Designing an antibody Fv against a Stenotrophomonas carrier domain-containing protein

The target, a carrier domain-containing protein from Stenotrophomonas, or possibly one domain of it: MSGPDTPASGVRPLIALVTGSIAVADIRHGDRLVEDLGMDSLEIADLLVEIEERFEVVITVDALAGARTVAELEATVRRLQCATG

The starting antibody Fv: VH: EVQLVESGGGLVQPGGSLRLSCAASGFTLSDHAMNWVRQAPGKGLEWVGEIRSGTTSGTTHYAESVKGRFTISRDDSKNSLYLQMNSLKTEDTAVYYCARLEDSDDDLFGTEAGFDPWGQGTTVTVSS VL: DIVMTQTPLSLSVTPGQPASISCKSSQSEGQEVFPYDLNWVLQKPGQSPQRLIYEGSKRASGVPDRFSGSGSGTDFTLKISRVEAEDVGVYYCMQTFKHPTFGQGTKLEIK

Predicted starting complex, target first:
């Protein structure tokens, strides 16, 4: 299992990119995307596109359903990267 | 040099109100998440609340022990952070620090770099 | 709230000897990224708290290399390879995974 030094696991900069209004420093790993960061469905859709492109994964509806927080989304991306590689 | 200077502490009766100020110099306060942390006499550090950067309209969060009684605000024109404390209790007696949550300059992940700087603290005593 | 539990709460060390402080987190999820949100804070006698270690293992500016932070999962350690008189104070671990919380503090004294 990869440690915290794995460079492909960070989604916080992409959240900052798609929202345009949230600084990376204001995004906590334990923040919920909707309830804490206030992301709407369009921003979440844009985020998923950026994640799929950056990390070369395909995010299914089932995989996304279990990822309410930044940390959960990062863990999901990491799992999908391992499955495709 | 980056600095934070707290002021406004003093002696107040239970049920009273007090407003603390935190003046920032050497950086733009609204670019950062700012925090209040307190320390009761002889005790450890306790987080009080935060205000996130101005790019998000400065959303605030509070510890349960102060929620509903304390309000954090920011005045960008004065580069200053405030803590309005209402309905004060004896257990609110503490030294109050403001602290900046510093941004990491790691281009790949953009992690937080802990609290730096901290202010010198201002003492609030709630006593009859 | 995420509870951070430090051991020991008090430590008395002969100058030149090593010291080790443990910090355990109640956070059970996000363990892959949590170590990057783990910080150590030092409060010297009569002073404000100061940043010591951030992002789990990075030393703040001016912190000597005898200080090191490590850990994974829920278990984290601050080590001082050779304690000096200037190291006295109270050491706190702190997480920023969610809203910040601190350990109880470990008071370091010179024997």
């Amino acid at each position: 299992m990869s440690g915290p030094d794995t460079p492909a696991s960070g989604v916080r900069p992409l959240i900052a990119l798609v929202t345009g209004s949230i600084a990376v420093a204001d995004i906590r790993h334990g923040d919920r995307l909707v309830e804490d960061l206030g992301m709407d469905s369009l921003e979440i859709a844009d985020l998923l596109v950026e994640i799929e492109e950056r990390f070369e994964v395909v995010i299914t509806v089932d995989a996304l359903a279990g990822a309410r927080t930044v940390a959960e989304l990062e863990a999901t991306v990491r799992r999908l990267q391992c499955a495709t590689g | 040099e980056v600095q934070l200077v707290e002021s406004g502490g003093g002696l107040v009766q239970p049920g009273g109100s007090l407003r603390l100020s935190c003046a920032a110099s050497g950086f733009t306060l609204s670019d950062h998440a700012m925090n209040w942390v307190r320390q009761a006499p002889g005790k450890g550090l306790e987080w009080v609340g935060e205000i996130r950067s101005g790019t998000t309209s400065g959303t605030t969060h509070y510890a349960e022990s102060v929620k509903g009684r304390f309000t954090i605000s920011r005045d960008d024109s004065k580069n200053s952070l405030y803590l309005q404390m209402n309905s004060l209790k004896t257990e609110d007696t503490a030294v109050y620090y403001c602290a900046r949550l510093e941004d990491s300059d790691d281009d790949l992940f953009g992690t937080e770099a802990g609290f730096d700087p901290w202010g010198q603290g201002t003492t609030v005593t709630v006593s009859s | 709230d995420i509870v951070m539990t430090q051991t020991p709460l008090s430590l008395s060390v002969t100058p030149g000897q090593p010291a080790s402080i443990s910090c355990k987190s109640s956070q059970s999820e996000g363990q892959e990224v949590f170590p990057y949100d783990l910080n150590w804070v030092l409060q010297k006698p009569g002073q404000s708290p100061q940043r010591l270690i951030y992002e789990g293992s990075k030393r703040a500016s001016g912190v000597p290399d005898r200080f090191s932070g490590s850990g994974s999962g829920t278990d984290f350690t601050l080590k001082i390879s050779r304690v000096e008189a200037e190291d006295v104070g109270v050491y706190y671990c702190m997480q920023t995974f969610k809203h910040p919380t601190f350990g109880q503090g470990t008071k370091l004294e010179i024997k």

Binder residues are marked heavy or light, and all others belong to the target. Numbering runs sequentially along each chain and follows no antibody scheme.

The site consists mostly of loops. At the start, heavy CDR2 meets the charged target residues Asp26, Arg28 and Asp31, while heavy CDR3 reaches Pro7, Gly10, Arg12 and Arg28. The light chain covers His29, Gly30 and the helical residue Ala71. Every structure and binding effect here is computed, not measured. Each round modifies the best design so far, called the template.

1. What happens with threonine in place of heavy Leu101 and leucine in place of light Tyr36? Prediction: binding is about the same, and the template stays. Heavy Leu101 only grazes Ala25 and Arg28, and threonine makes no lasting contact, nor does either residue at light 36. The binder shifts, gaining packing on Arg28, His29 and Glu72 and losing it on Gly10.

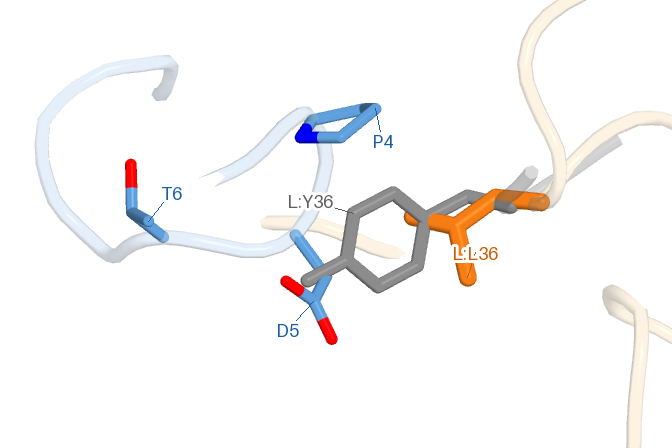
Leucine (orange) in place of light Tyr36 (gray), with target Pro4, Asp5 and Thr6 (blue). Each close-up shows one of several predicted models, with close polar atoms joined by dashes; the text goes by what most predictions agree on, which may be fewer bonds.

2. What about glutamate in place of heavy Leu101 and leucine in place of light Pro100? Prediction: affinity is essentially unchanged, and neither is kept. The glutamate forms a salt bridge with Arg28, while light 100 stops brushing it. In the shifted pose, heavy Glu112 loses its own bridge to Arg28 and heavy Gly110 its hydrogen bond to Arg12, so gains and losses may cancel.

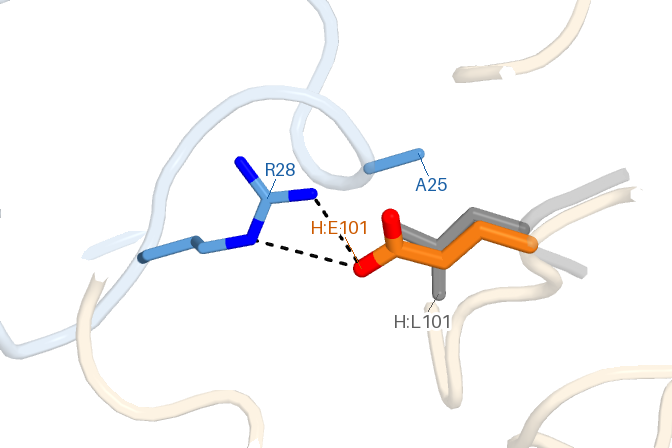
Glutamate in place of heavy Leu101, with target Ala25 and Arg28.

3. How does the design fare with lysine in place of heavy Gly110 and threonine in place of light Asp37? Prediction: binding is weaker, so the template stands. The pose moves, and lysine keeps the backbone bond to Arg12, adds one to His29 and lies against Arg12, Pro13 and Val24. Threonine still touches His29 but lacks aspartate's hydrogen bond. Losing that bond, or glycine's flexibility, may outweigh the added contacts.

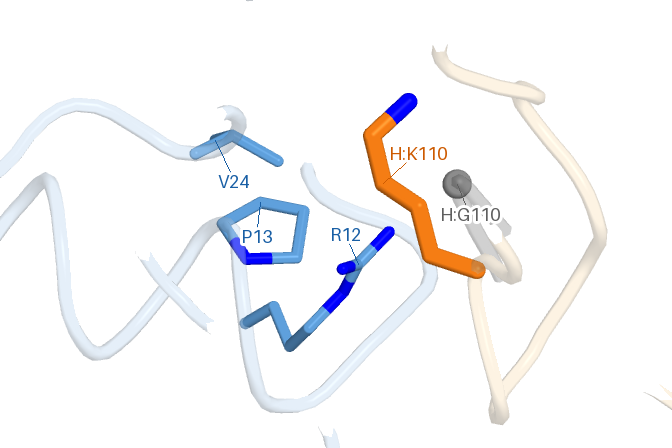
Lysine in place of heavy Gly110, with the old binder laid onto the new pose beside target Arg12, Pro13 and Val24.

4. What follows from alanine in place of heavy Thr111 and glutamine in place of light Glu29? Prediction: affinity holds about level, and the template is retained. Alanine skims Arg12 as threonine does. Glutamine removes a negative charge near Glu72, which should ease repulsion, but heavy Glu112 loses its bridge to Arg28 and light Lys98 its packing on Gly30.

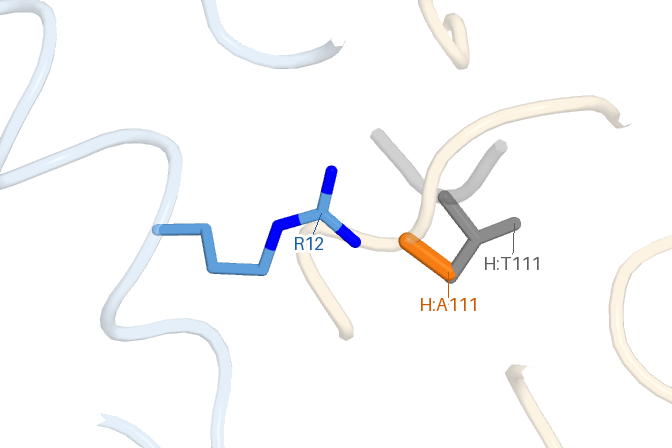
Alanine in place of heavy Thr111, with target Arg12.

5. What is the effect of threonine in place of heavy Ser53 and serine in place of light Pro35? Prediction: binding is stronger, and this becomes the template. Threonine preserves serine's backbone and side-chain hydrogen bonds to Asp26 and, with its extra methyl group, also packs against it. Light 35 has no stable contact either way. The closer fit may offset contacts lost at Gly10 and Arg28, though removing proline could also help its loop settle.

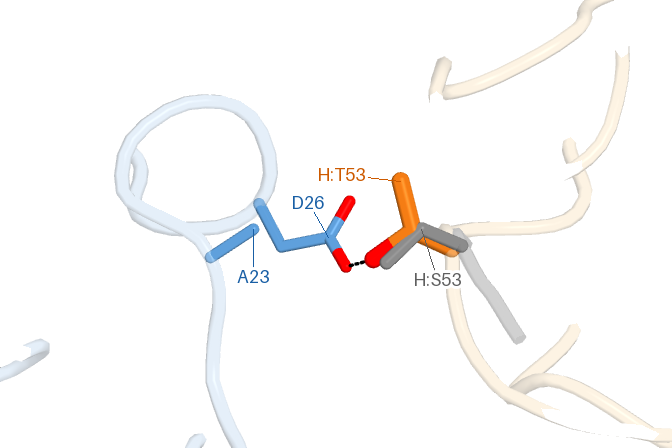
Threonine in place of heavy Ser53, with target Ala23 and Asp26.

6. What comes of leucine in place of light Tyr36 and isoleucine in place of light Phe97? Prediction: affinity is lower, and both are dropped. Isoleucine holds on to His29 and Gly30 but misses Ala71, which the aromatic ring reaches. Leucine gives up only a faint contact with Thr6. It also appears in the neutral pair of round 1, so the loss of phenylalanine is the likelier cause.

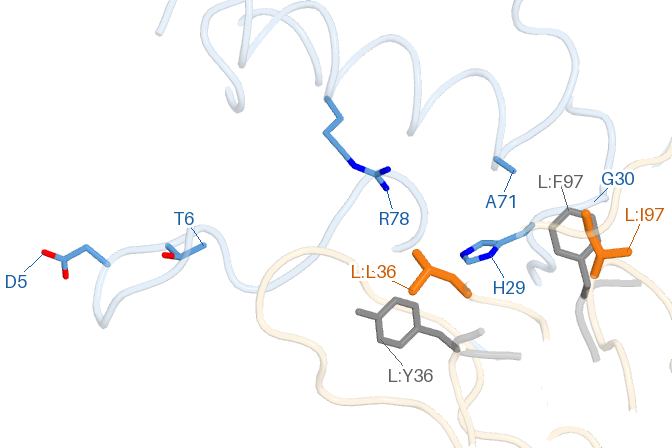
Isoleucine in place of light Phe97 and leucine in place of light Tyr36, with target residues including Thr6, His29, Gly30 and Ala71.

7. What about phenylalanine in place of heavy Asp107 and asparagine in place of light Val33? Prediction: the pair weakens binding and is set aside. Valine rests against His29, whereas the polar asparagine finds no steady partner. Phenylalanine replaces a residue without stable contacts and only brushes Pro13, probably leaving much of its hydrophobic ring exposed.

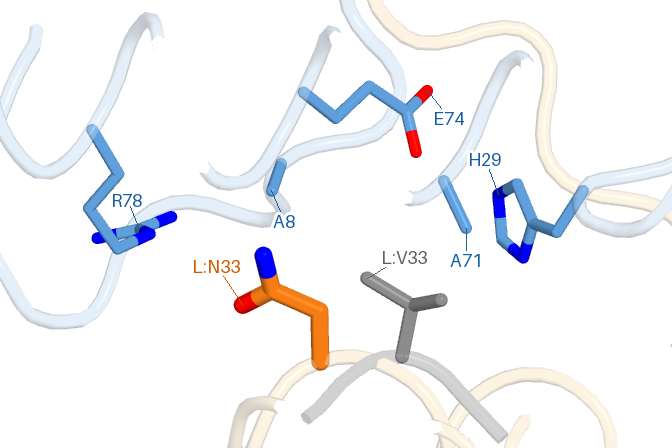
Asparagine in place of light Val33, with target Ala8, His29, Ala71, Glu74 and Arg78.

8. What happens with asparagine in place of heavy Thr53 and phenylalanine in place of heavy Leu101? Prediction: binding is much weaker, and the template stays. Asparagine retains the backbone bond to Asp26 but loses threonine's side-chain bond and packing. Phenylalanine adds bulk while scarcely reaching Ala25 and Arg28. The binder shifts, and heavy Gly110 and heavy Glu112 release Arg12, a disruption that either replacement could cause.

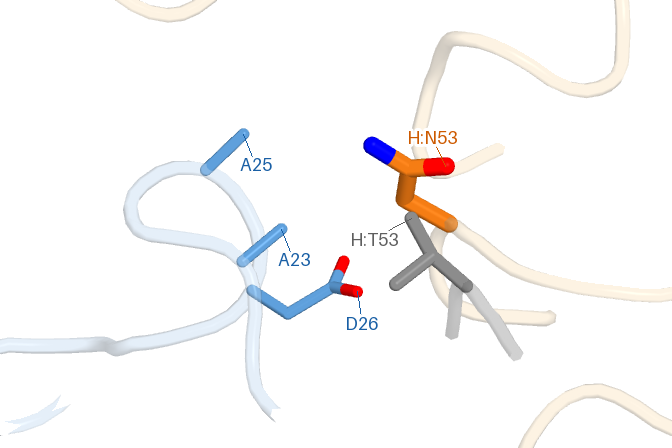
Asparagine in place of heavy Thr53, with target Ala23, Ala25 and Asp26.

9. How do isoleucine in place of heavy Glu112 and lysine in place of light Asp37 perform? Prediction: affinity is lower, so neither carries forward. Isoleucine trades a salt bridge with Arg12 for packing on Arg28 and His29. As the pose moves, heavy Asp103 bridges to Arg12 and heavy Gly110 loses its bond there. Lysine still hydrogen-bonds to His29, but its positive charge may be unwelcome beside the target's arginines.

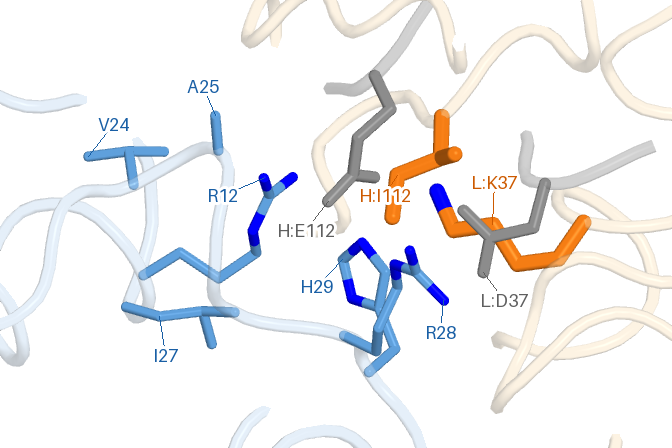
Isoleucine in place of heavy Glu112 and lysine in place of light Asp37, with target residues including Arg12, Arg28 and His29.

10. What results from histidine in place of heavy Ala33 and asparagine in place of heavy Arg52? Prediction: affinity is far lower, and the template stands. The arginine lies against Asp26 and Arg28, bonds to the Asp26 backbone and pairs with Asp31. The variant cannot be placed reliably, so its contacts are unknown. Asparagine may be too short to cover this patch, or histidine may crowd Asp26 and Arg28, which alanine just reaches.

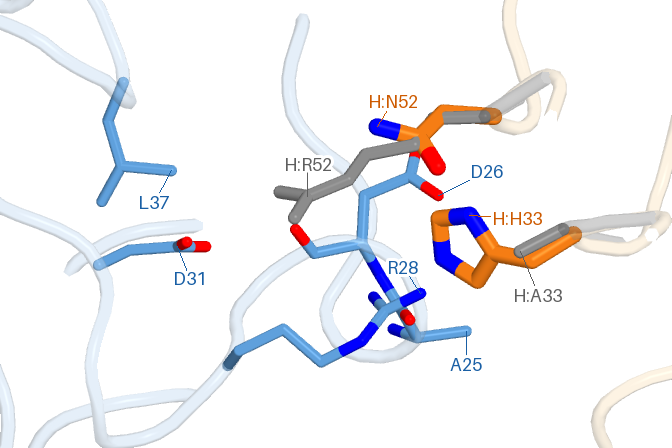
Asparagine in place of heavy Arg52 and histidine in place of heavy Ala33, laid onto the earlier pose with target Ala25, Asp26, Arg28, Asp31 and Leu37.

11. What about valine in place of heavy Thr111 and leucine in place of light Lys98? Prediction: binding is weaker, and both are discarded. Valine grazes Arg12 like threonine, and leucine sits against Gly30 like lysine. The contacts do not explain the decline.

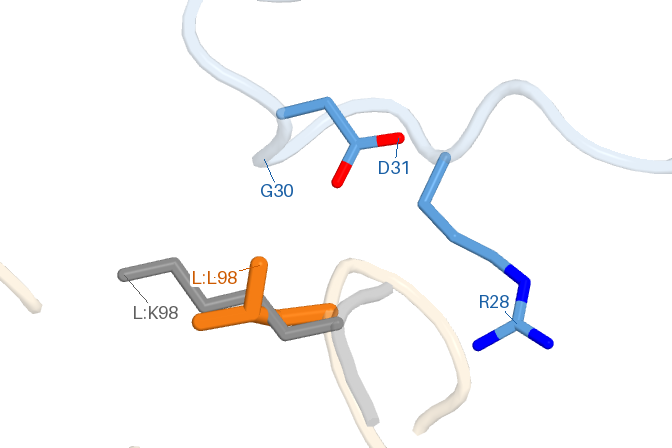
Leucine in place of light Lys98, with target Arg28, Gly30 and Asp31.

12. What follows from serine in place of heavy Thr111 and proline in place of heavy Glu112? Prediction: affinity is higher, and both enter the template. Serine keeps a marginal contact with Arg12 and also skims His29. Proline gives up the salt bridge to Arg12 and hardly meets Arg28. These contacts do not account for the gain, which might come from a more favorable loop shape.

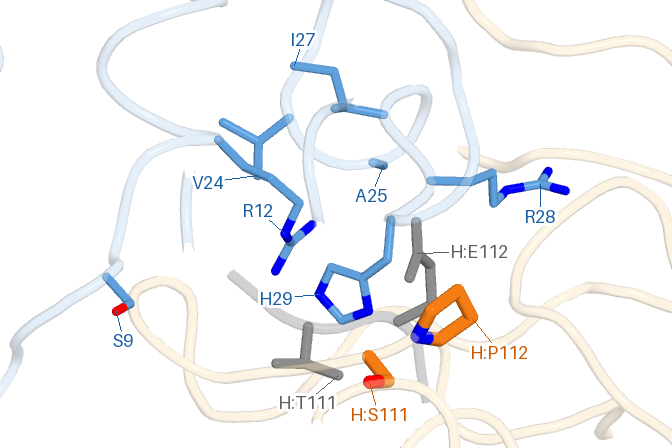
Proline in place of heavy Glu112 and serine in place of heavy Thr111, with target residues including Arg12, Arg28 and His29.

13. How does the design fare with leucine in place of both heavy Arg52 and light Asp37? Prediction: binding is far weaker, leaving the template as it is. No dependable pose emerges. Leucine's side chain can supply neither arginine's polar links to Asp26 and Asp31 nor aspartate's hydrogen bond to His29, so both chains plausibly lose their hold on the same target loop.

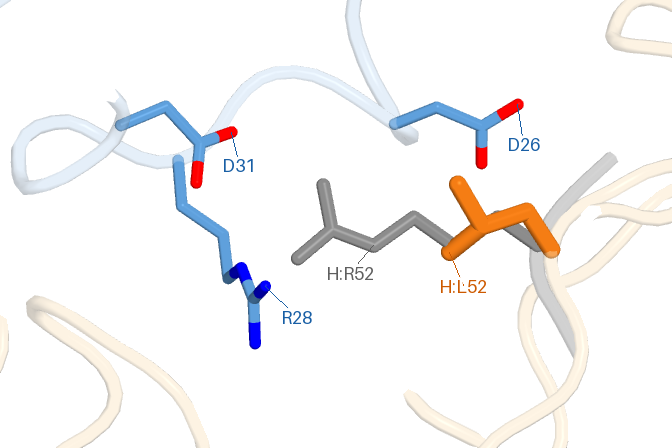
Leucine in place of heavy Arg52, with target Asp26, Arg28 and Asp31.

14. What is the effect of tyrosine in place of light Gln31 and serine in place of light Phe97? Prediction: affinity is lower, and neither is kept. Tyrosine loses glutamine's packing against Glu72. Serine preserves the backbone bond to Gly30 but none of the ring's packing on His29, Gly30 and Ala71, apparently being too small to span that surface.

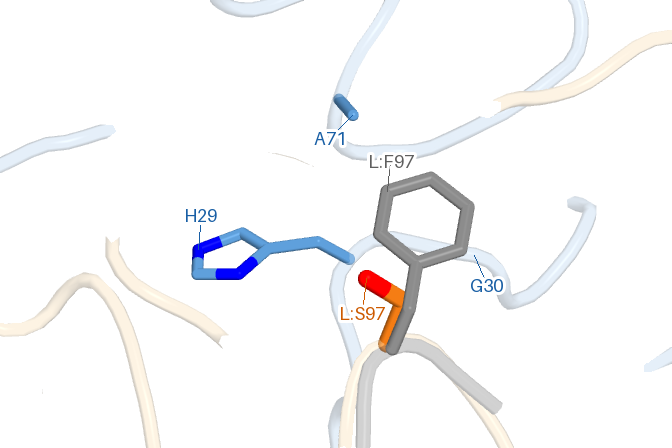
Serine in place of light Phe97, with target His29, Gly30 and Ala71.

15. What if leucine in place of heavy Phe109 accompanies serine in place of light Phe97? Prediction: binding is much weaker, and the template remains. Serine sheds the same packing as before, while leucine leaves Thr6 and Pro7 and merely brushes Arg12. The steeper fall than in round 14 suggests that the heavy-chain ring contributes too, although neither replacement is tested alone.

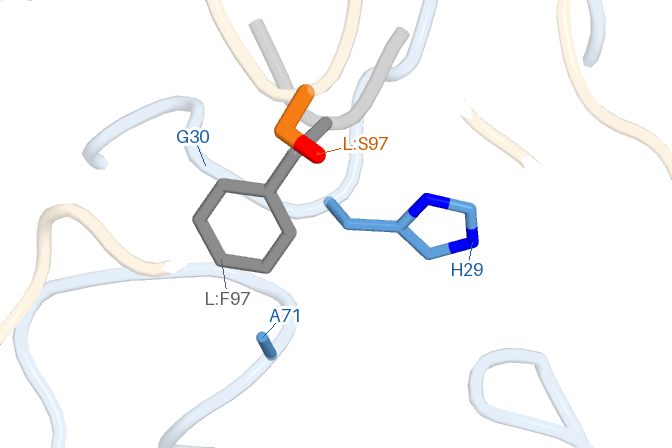
Serine in place of light Phe97, beside target His29, Gly30 and Ala71.

16. What comes of alanine in place of heavy Pro112 and serine in place of light Gln31? Prediction: affinity is much the same, so the template stays. A faint contact with Arg28 and the packing on Glu72 disappear at no evident cost. This suggests that proline itself is not essential to the gain in round 12, and that the decline in round 14 owes more to losing light Phe97.

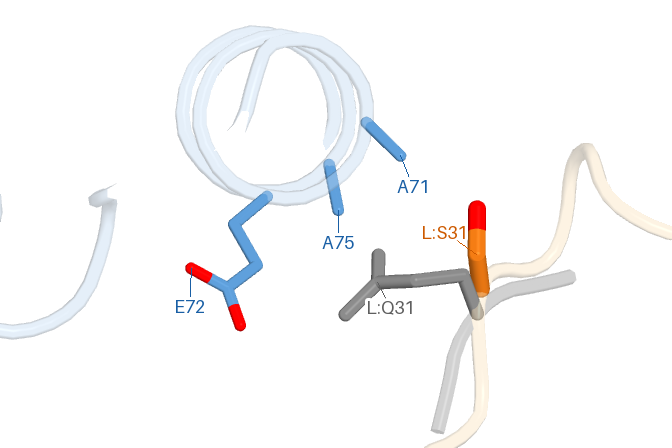
Serine in place of light Gln31, with target Ala71, Glu72 and Ala75.

17. What happens with tyrosine in place of heavy Arg52 and histidine in place of light Tyr36? Prediction: binding is stronger, and both join the template. Tyrosine forfeits the bridge to Asp31 and the bond to the Asp26 backbone, but still covers Asp26 and Arg28 without putting a positive charge beside the latter. Histidine packs against Thr6 and Pro7, where its predecessor has no stable contact. Heavy Thr55 also gains contact with Ala23, and heavy Thr56 with Ile22 and Ala23. Reduced repulsion and broader packing may both contribute.

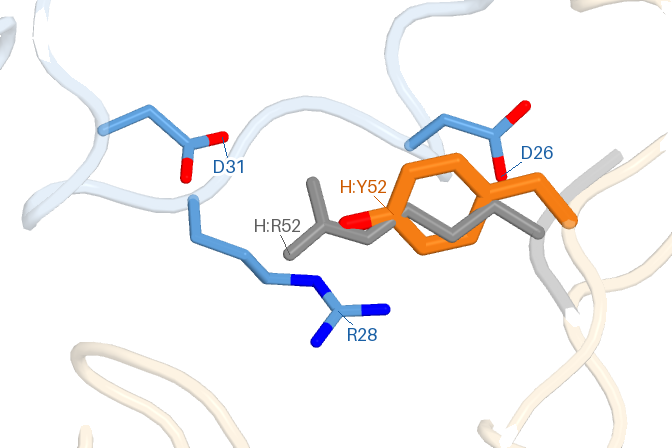
Tyrosine in place of heavy Arg52, with target Asp26, Arg28 and Asp31.

The best design overall comes from round 17: VH: EVQLVESGGGLVQPGGSLRLSCAASGFTLSDHAMNWVRQAPGKGLEWVGEIYTGTTSGTTHYAESVKGRFTISRDDSKNSLYLQMNSLKTEDTAVYYCARLEDSDDDLFGSPAGFDPWGQGTTVTVSS VL: DIVMTQTPLSLSVTPGQPASISCKSSQSEGQEVFSHDLNWVLQKPGQSPQRLIYEGSKRASGVPDRFSGSGSGTDFTLKISRVEAEDVGVYYCMQTFKHPTFGQGTKLEIK

Its predicted binding is far stronger than that of the starting Fv, and its interface is modelled with confidence. The retained replacements are heavy Tyr52, heavy Thr53, heavy Ser111, heavy Pro112, light Ser35 and light His36.

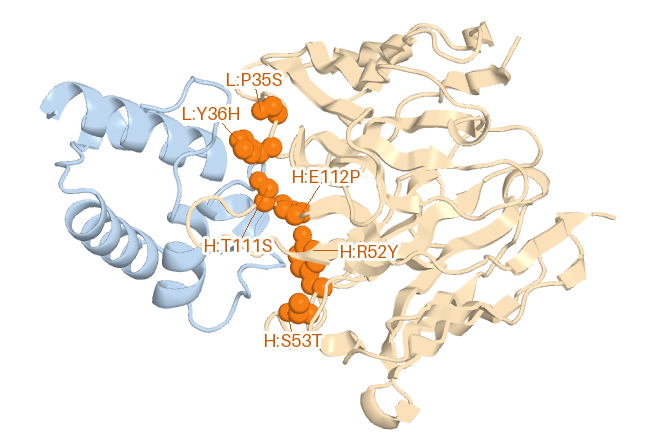
The final complex, with the target pale blue, the binder pale orange and side chains that differ from the start as orange spheres.

What does this target want from a binder? The predictions favor a close fit around its loop from Asp26 to Gly30, although paired replacements leave individual credit uncertain. Acidic heavy Glu50 pairs with Arg28, and the small hydroxyl side chains of heavy Thr53 and heavy Thr56 bond to Asp26. Heavy 52 appears to need a large side chain covering Asp26 and Arg28, with uncharged tyrosine in the best design.

On the light chain, the predictions favor an aromatic ring at 97 spanning His29, Gly30 and Ala71, and aspartate at 37 bonding to His29. Polar light Ser35 and light His36 extend the interface to Asp5, Thr6 and Pro7. Heavy CDR3 ultimately binds through its backbone, at heavy Leu108 and heavy Gly110, and does well with compact residues at heavy 111 and 112.

The predictions argue against shrinking heavy 52, light 97 or possibly heavy 109, removing the hydroxyl at heavy 53, and replacing light Asp37. Added contacts or salt bridges alone do not ensure higher predicted affinity.